Target, an AraC/XylS-type helix-turn-helix domain-containing protein from Marinobacter sp. C1S70: MPLKGSPAPKSEANLEFLVARTRCHRKPGNLEADETAMQVRELIMSQPGRPCNTENIARRLDISPRTLRQHLASAGTSFRELRNEIRESFATLYLKDTNVPLESISEKLGFSDQAGFTKAYRSWTGTTPGDVRRQARSKK

Starting binder, a nanobody of 115 residues: QVQLQESGGGLVQAGGSLRLSCAVSGISSSDFFMYWYRQAPGKQRELVAIITPRGITFYADSAKGRFTISRDNTKNTVYLQMDNLKPEDTAVYYCNAIRGAREYWGQGTQVTVSS

In silico complex, binder last:
Amino acid sequence: MPLKGSPAPKSEANLEFLVARTRCHRKPGNLEADETAMQVRELIMSQPGRPCNTENIARRLDISPRTLRQHLASAGTSFRELRNEIRESFATLYLKDTNVPLESISEKLGFSDQAGFTKAYRSWTGTTPGDVRRQARSKK
Amino acid sequence: QVQLQESGGGLVQAGGSLRLSCAVSGISSSDFFMYWYRQAPGKQRELVAIITPRGITFYADSAKGRFTISRDNTKNTVYLQMDNLKPEDTAVYYCNAIRGAREYWGQGTQVTVSS
């Protein structure tokens, strides 16, 4: 959010430059599993709206889907948890820092429709995307 | 009440390092997405780094490989370690906490990198 009275930049390019890194609270005794979680986050971040599943990600990492699931579980997470956390992060950024319509945010994050996006966002945050946007704009 | 207070800014020569701190009170920083933003004179504020409630970190391209965001839950404090600083990193750095509709900002700390 710029301090000069303008909302955050309108370009999705600023958000597409983010690179995820794992800040794992895990002990270093399982470095391969922690590295896998970091790589999964980076892949999801590079294509946040594209369909991703464990099979596609496992193929890109040249490991089996079973190994991928095992590594994520050892890192204390799952593919779904990582994807949802990244989706919430980008959703919140779009809502507070851009004017992108809710329908477009939903599409960019890989939801089939706005209703699914709204339900997911409420389950993650306790509030709706519309309320977050209204709150961000009213504070100006 | 909720307060985010940044510290650790200052003057440093290019190539040097600084660690910024954001002391959080009134909320648990681990329940929020914690952001660092920066704003140089005459420029728009830009995102630098994010740490999520689960500890996933995100970095703007300009910060990649040089800056590290972290959180110490026992001190309820978020850090930005800045290494290999360049004159273009000169800015006021702001800490921000957000989760859903709840959002809080610090007042900022000045970082000046001289050549």

The site centres on a helical stretch of the target, from E81 to D97, where charged side chains lie among the nonpolar I86 and L93. The binder meets it with all three CDR loops and part of its framework. CDR2 also reaches the target's V19 to R21, and CDR3 approaches the region around W124. Numbering runs sequentially along each chain, without an antibody scheme. Nothing here is measured: every structure and every outcome is a prediction. Each mutant is built on the working design, the best binder so far, and compared with it.

The first mutant is F33→S, in CDR1, where the phenyl ring rests against the target's E88 and S89. If this change is made, binding is likely to be much poorer. No reliable pose emerges, so new contacts cannot be assigned. Serine is probably too small to cover the helix surface as the ring does.

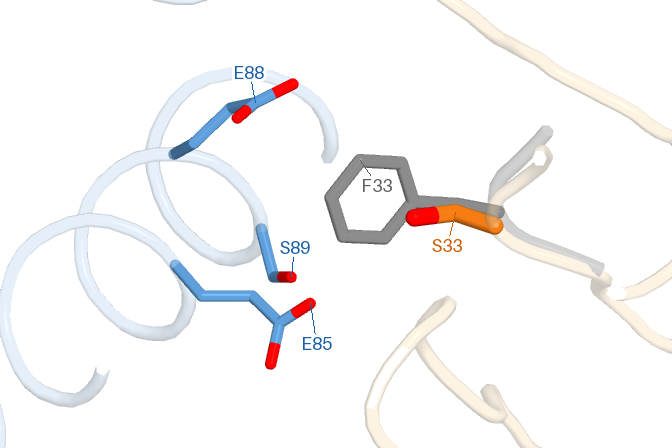
F33→S beside the target's E85, E88 and S89, with the old side chain gray, the new one orange and target residues blue. Each close-up shows one of several predicted models, with close polar atoms joined by dashes; the text counts only contacts that most of the models share.

Y35→F + I56→L + E103→G touches all three loops. Y35 lies against the target's L93, I56 against its R41 and E85, and E103 forms a salt bridge with its K96. The predicted verdict is destabilizing for binding, and the pose becomes uncertain. Glycine cannot pair with a lysine, which may matter, but the three effects cannot be separated.

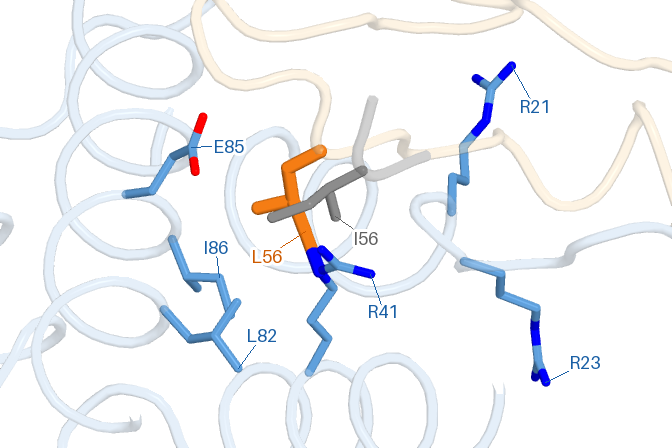
I56→L among the target's R41, L82, E85 and I86.

F58→M replaces a CDR2 ring that contacts the target's A20, M45, I86 and S89. Predicted binding holds steady against the working design. Methionine settles on the target's S89 and F90, while the binder's T57 and Y59 lose their backbone hydrogen bonds to the target's R21 and V19. A flexible nonpolar chain seems an adequate substitute, but without a gain F58 stays.

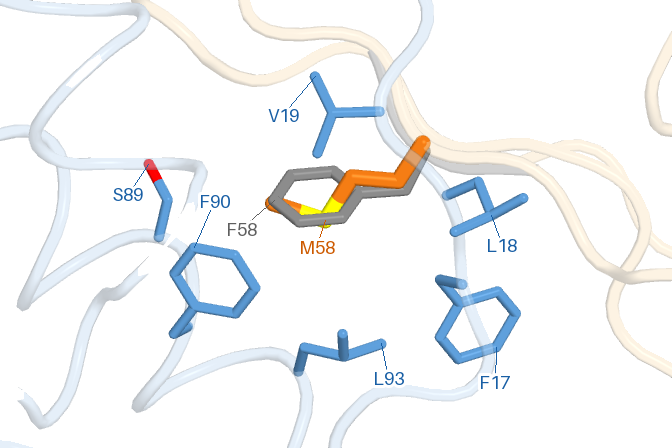
F58→M near the target's S89, F90 and L93.

F33→N + I51→S + T57→I alters the ring on the target's E88 and S89, a CDR2 residue with no lasting target contact, and a threonine that hydrogen-bonds to the backbone of the target's R21. Together they render the binder less sticky in the prediction, with no dependable pose. Losing the ring again is a plausible cause, although either CDR2 change could contribute.

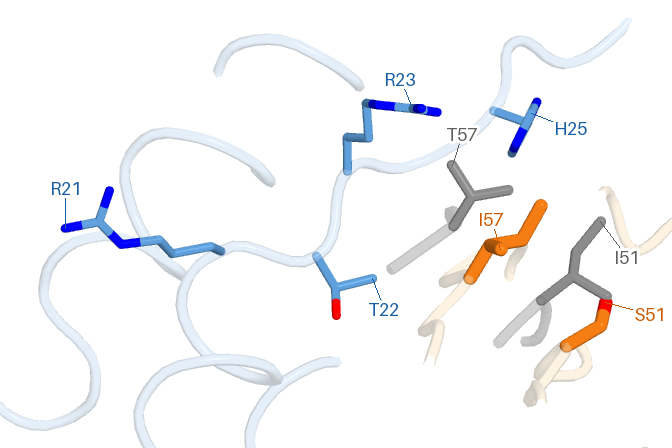
T57→I and I51→S, with the target's R21, T22, R23 and H25.

G55→R adds a long cationic chain in CDR2, where glycine only grazes the target's R21 to R23 and E85. With it installed, the binder is expected to prove about equivalent. The arginine merely brushes the target's E85, and the pose shifts. The binder's D61 gains a salt bridge to the target's R21, while T57 and Y59 lose their backbone hydrogen bonds. Gain and loss may cancel, and the change is not kept.

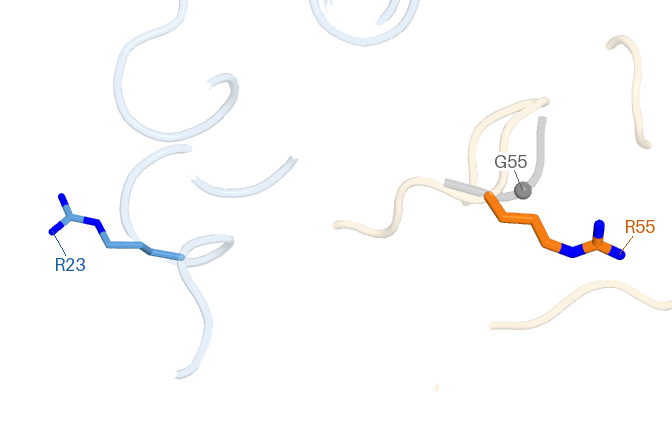
G55→R beside the target's R23.

G100→L moves to CDR3, where glycine lightly touches the target's Y121, T125, T127 and V132. If leucine is placed here, binding is likely to be far poorer. The complex has no trustworthy pose. Although the neighbours include nonpolar groups, there may be no room for a side chain.

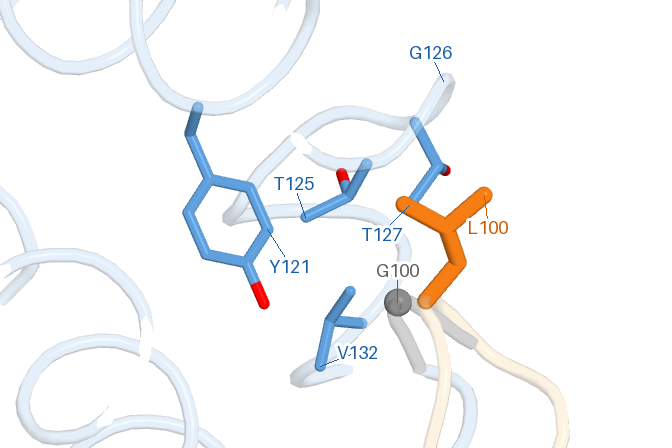
G100→L among the target's Y121, T125, T127 and V132.

G100→N offers the same surface a smaller, polar group. The computed verdict is strongly destabilizing, again without a settled pose. An amide could in principle hydrogen-bond to the target's threonines, so the result suggests that leucine's greasiness is not the whole problem.

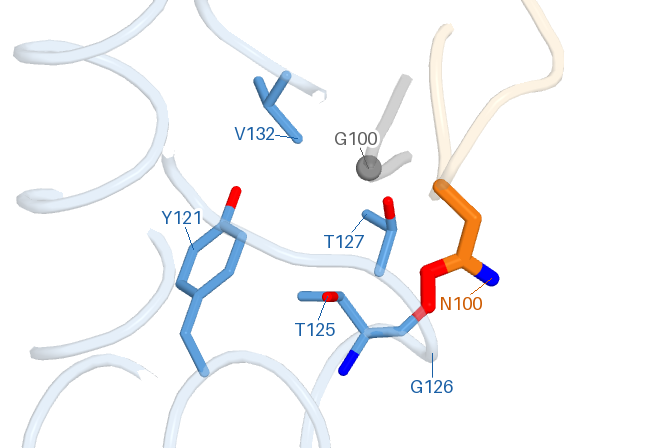
G100→N near the target's T125, G126 and T127.

G100→I puts a β-branched residue in place of that lightly touching glycine. Predicted binding deteriorates sharply, and no clear pose is found. Branching next to the backbone restricts a loop's shape, whereas glycine permits turns that other residues resist.

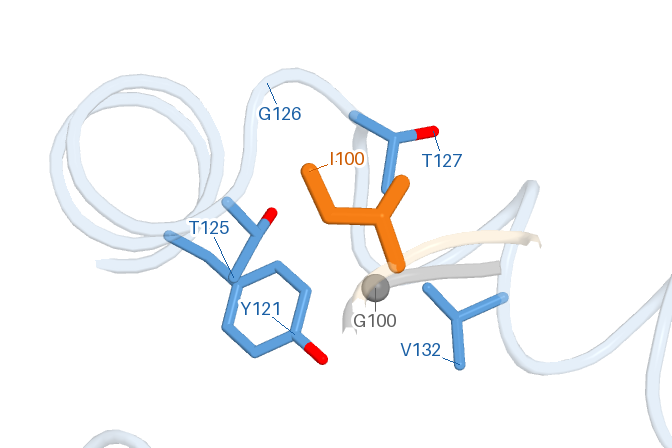
G100→I with the target's Y121, T125, T127 and V132.

G100→Q presents a longer, more flexible amide to the same target residues. It renders the modelled binder much less sticky and leaves its placement unresolved. Extra reach apparently does not relieve the crowding or loop strain.

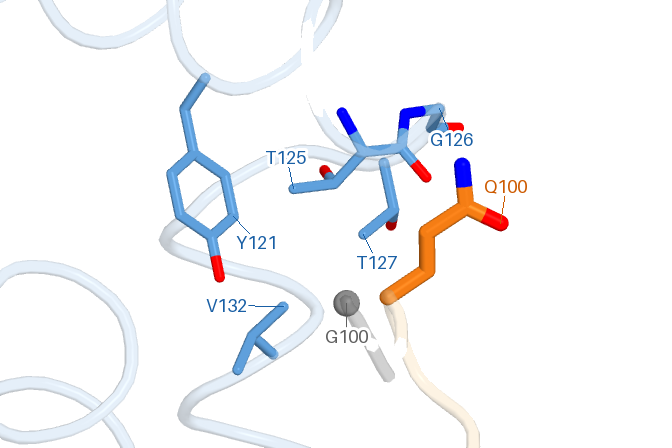
G100→Q beside the target's Y121, T125 and T127.

F33→Y + I56→G + G100→T adds a hydroxyl to the ring on the target's E88 and S89, removes the side chain lying on its R41 and E85, and enlarges the glycine near its T125. With these installed, the binder is expected to prove far inferior. No pose can be relied on. Replacing G100 could suffice, so little is learned about the other two changes.

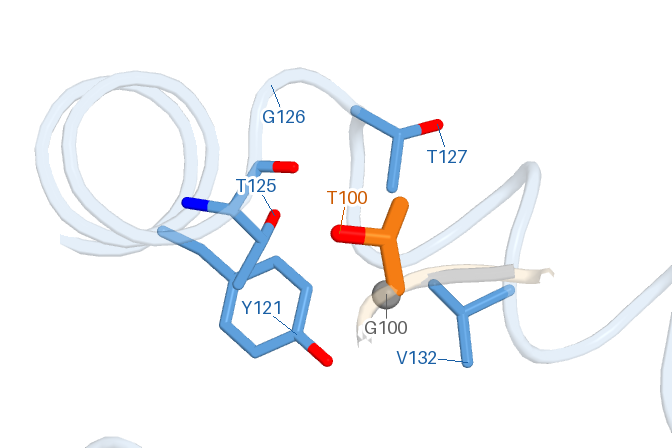
G100→T among the target's Y121, T125, T127 and V132.

R54→F + T57→I + G100→D includes a well-connected CDR2 arginine. R54 forms salt bridges with the target's E81 and E85 and hydrogen bonds with its G76 and T77, while T57 bonds to the target's R21 and G100 skims its T125. If all are changed, binding is likely to be much poorer. The pose is indeterminate. Phenylalanine cannot balance the glutamates' charge, but the loss of G100 confounds that explanation.

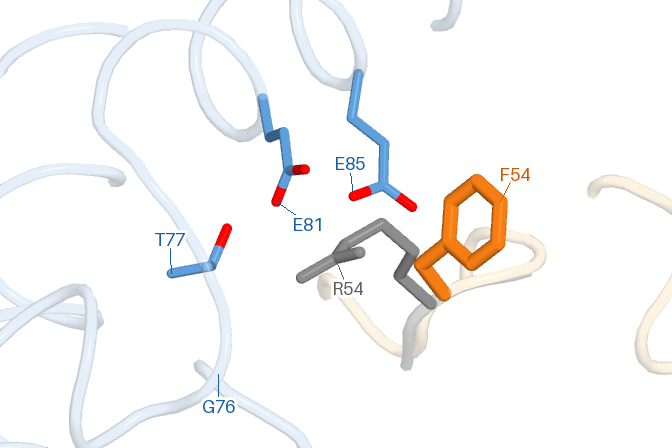
R54→F with the target's G76, T77, E81 and E85.

R54→N + I56→K + N96→H changes the same arginine, the isoleucine on the target's R41 and E85, and a CDR3 asparagine that hydrogen-bonds to the target's K96. The predicted verdict is strongly destabilizing, with no credible pose. G100 is intact this time. The lost arginine charge is one suspect, and a lysine placed near the target's R41 is another.

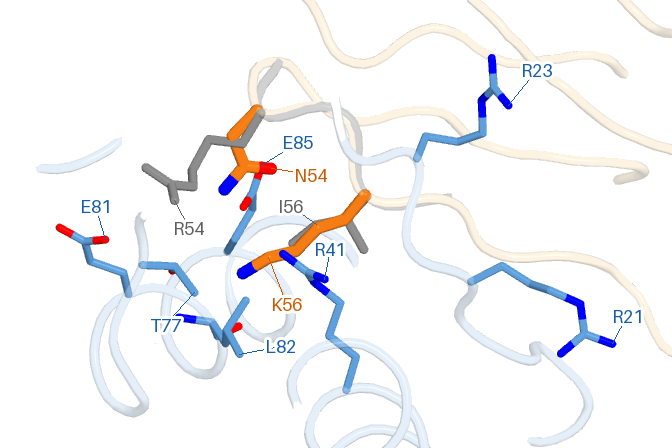
R54→N and I56→K near the target's R41, E81, L82 and E85.

Y35→P replaces the CDR1 tyrosine lying against the target's L93. Predicted binding improves over the working design, and the change is carried forward. Proline makes only faint contact with the target's K96, while the binder's R54 now also packs against the target's E81. These contacts do not readily explain the gain. Removing a bulky ring may let the binder seat more closely.

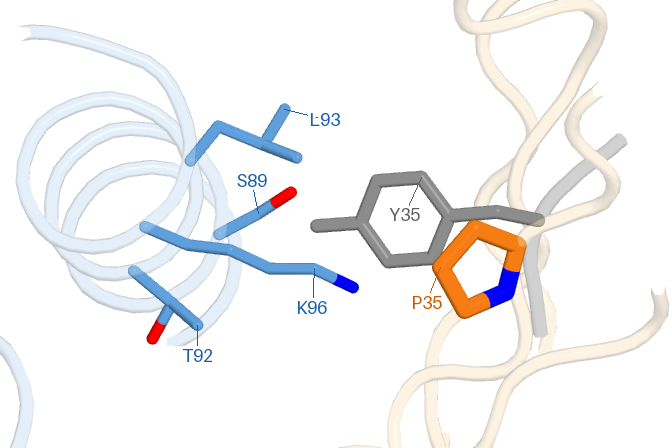
Y35→P beside the target's S89, T92, L93 and K96.

F33→W enlarges the ring that, in the new working design, covers the target's E85, E88 and S89. The indole renders the binder far less sticky in the prediction, and no firm pose results. Since serine also fares badly on its own, the space appears closely matched to phenylalanine.

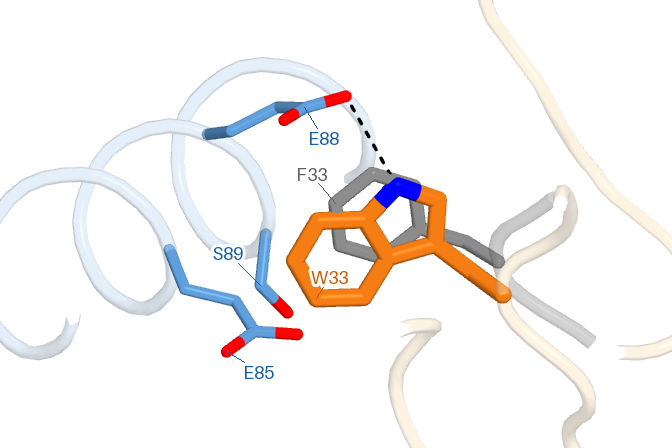
F33→W against the target's E85, E88 and S89.

G100→E introduces an acid where glycine still skims the target's Y121, T125, T127 and V132. With it installed, the binder is expected to prove greatly inferior, lacking a defined pose. Nonpolar, polar and charged replacements all behave alike, which points to space or backbone geometry as the constraint.

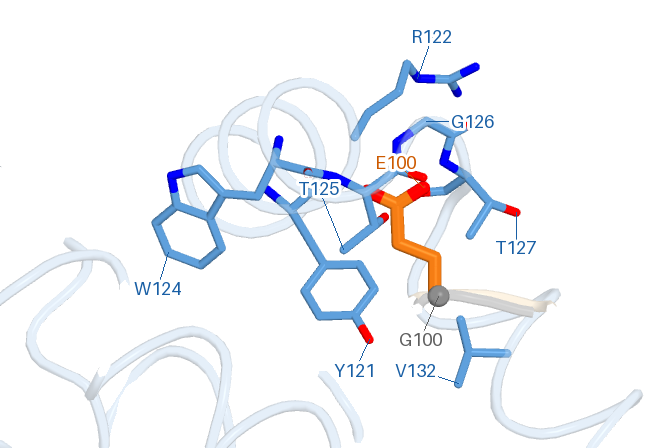
G100→E near the target's Y121, R122, T125 and T127.

G55→F + R99→K + A101→L changes a CDR2 glycine that now has no lasting target contact, along with both neighbours of G100. R99 forms a salt bridge with the target's E88, and A101 rests on its T127. If these changes are made, binding is likely to be much better, and the mutant becomes the working design.

K99 keeps the salt bridge and hydrogen-bonds to the backbone of the target's W124. L101 spreads over the target's T127, D131, V132 and Q135, and its backbone hydrogen-bonds to Q135. F55 finds no steady partner. Elsewhere, the binder's I50, P53 and I56 gain packing on the target's L93, E85 and L82 respectively, while Y59 leaves the target's R21. The broader reach of leucine is an attractive explanation, but no mutant isolates it.

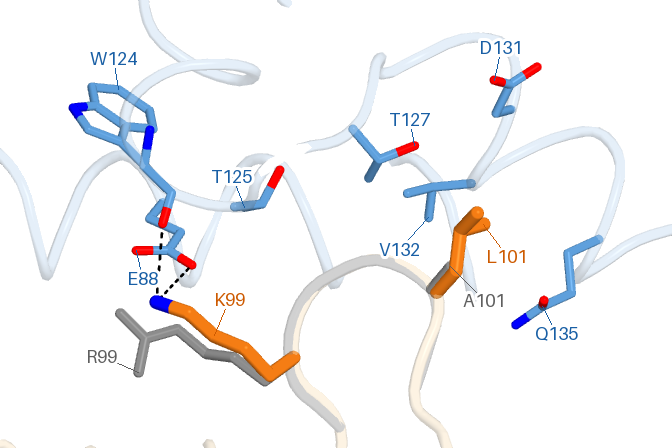
A101→L and R99→K with the target's E88, W124, T127, D131, V132 and Q135.

R54→N, now made alone, replaces the arginine that packs and pairs with the target's E81 and E85. The computed verdict is strongly destabilizing, the pose becomes unreliable, and R54 stays. A short neutral amide probably can neither span the two glutamates nor offset their charge.

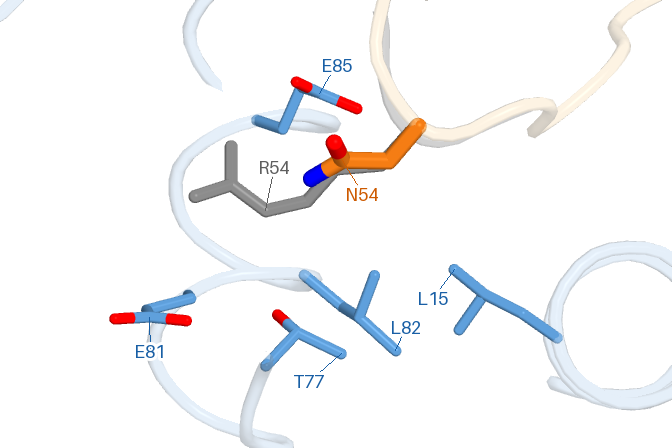
R54→N near the target's T77, E81, L82 and E85.

The best design overall carries Y35→P + G55→F + R99→K + A101→L. It is predicted to bind far better than the starting nanobody, through a confidently modelled interface.

Final binder: QVQLQESGGGLVQAGGSLRLSCAVSGISSSDFFMPWYRQAPGKQRELVAIITPRFITFYADSAKGRFTISRDNTKNTVYLQMDNLKPEDTAVYYCNAIKGLREYWGQGTQVTVSS

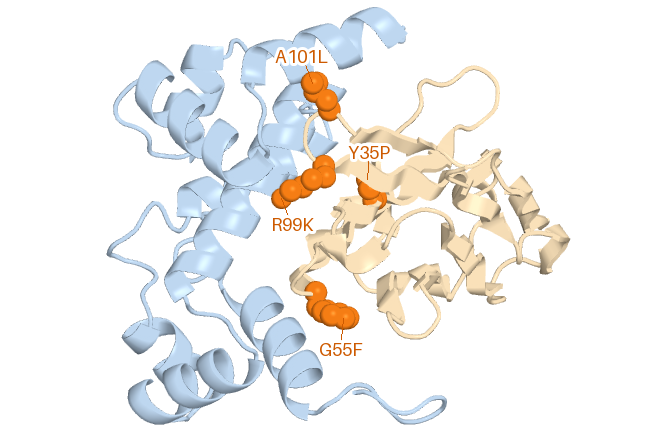
The final complex, with the target pale blue, the binder pale orange and the changed side chains as orange spheres.

For this target, the predictions favor a binder that follows the charge pattern along the central helix. The binder's R54 meets the target's E81 and E85, and a cation at 99 meets its E88. Further along, the binder's Y37, N96 and E103 supply polar partners for the target's K96, with Y37 also reaching D97 and E103 reaching K139, although none of these three is tested alone.

Between the charges, the predictions favor fitted nonpolar side chains on the binder: phenylalanine at 33, phenylalanine or methionine at 58, and L47, I50 and I56 over the target's L93, L82 and I86. They also favor proline over tyrosine at 35 and, as part of a combined change, leucine at 101 reaching toward the target's V132 and Q135. The changes to avoid are shrinking or enlarging F33, removing the charge of R54, and placing any side chain at G100, whose light contacts give little sign of how sensitive it is.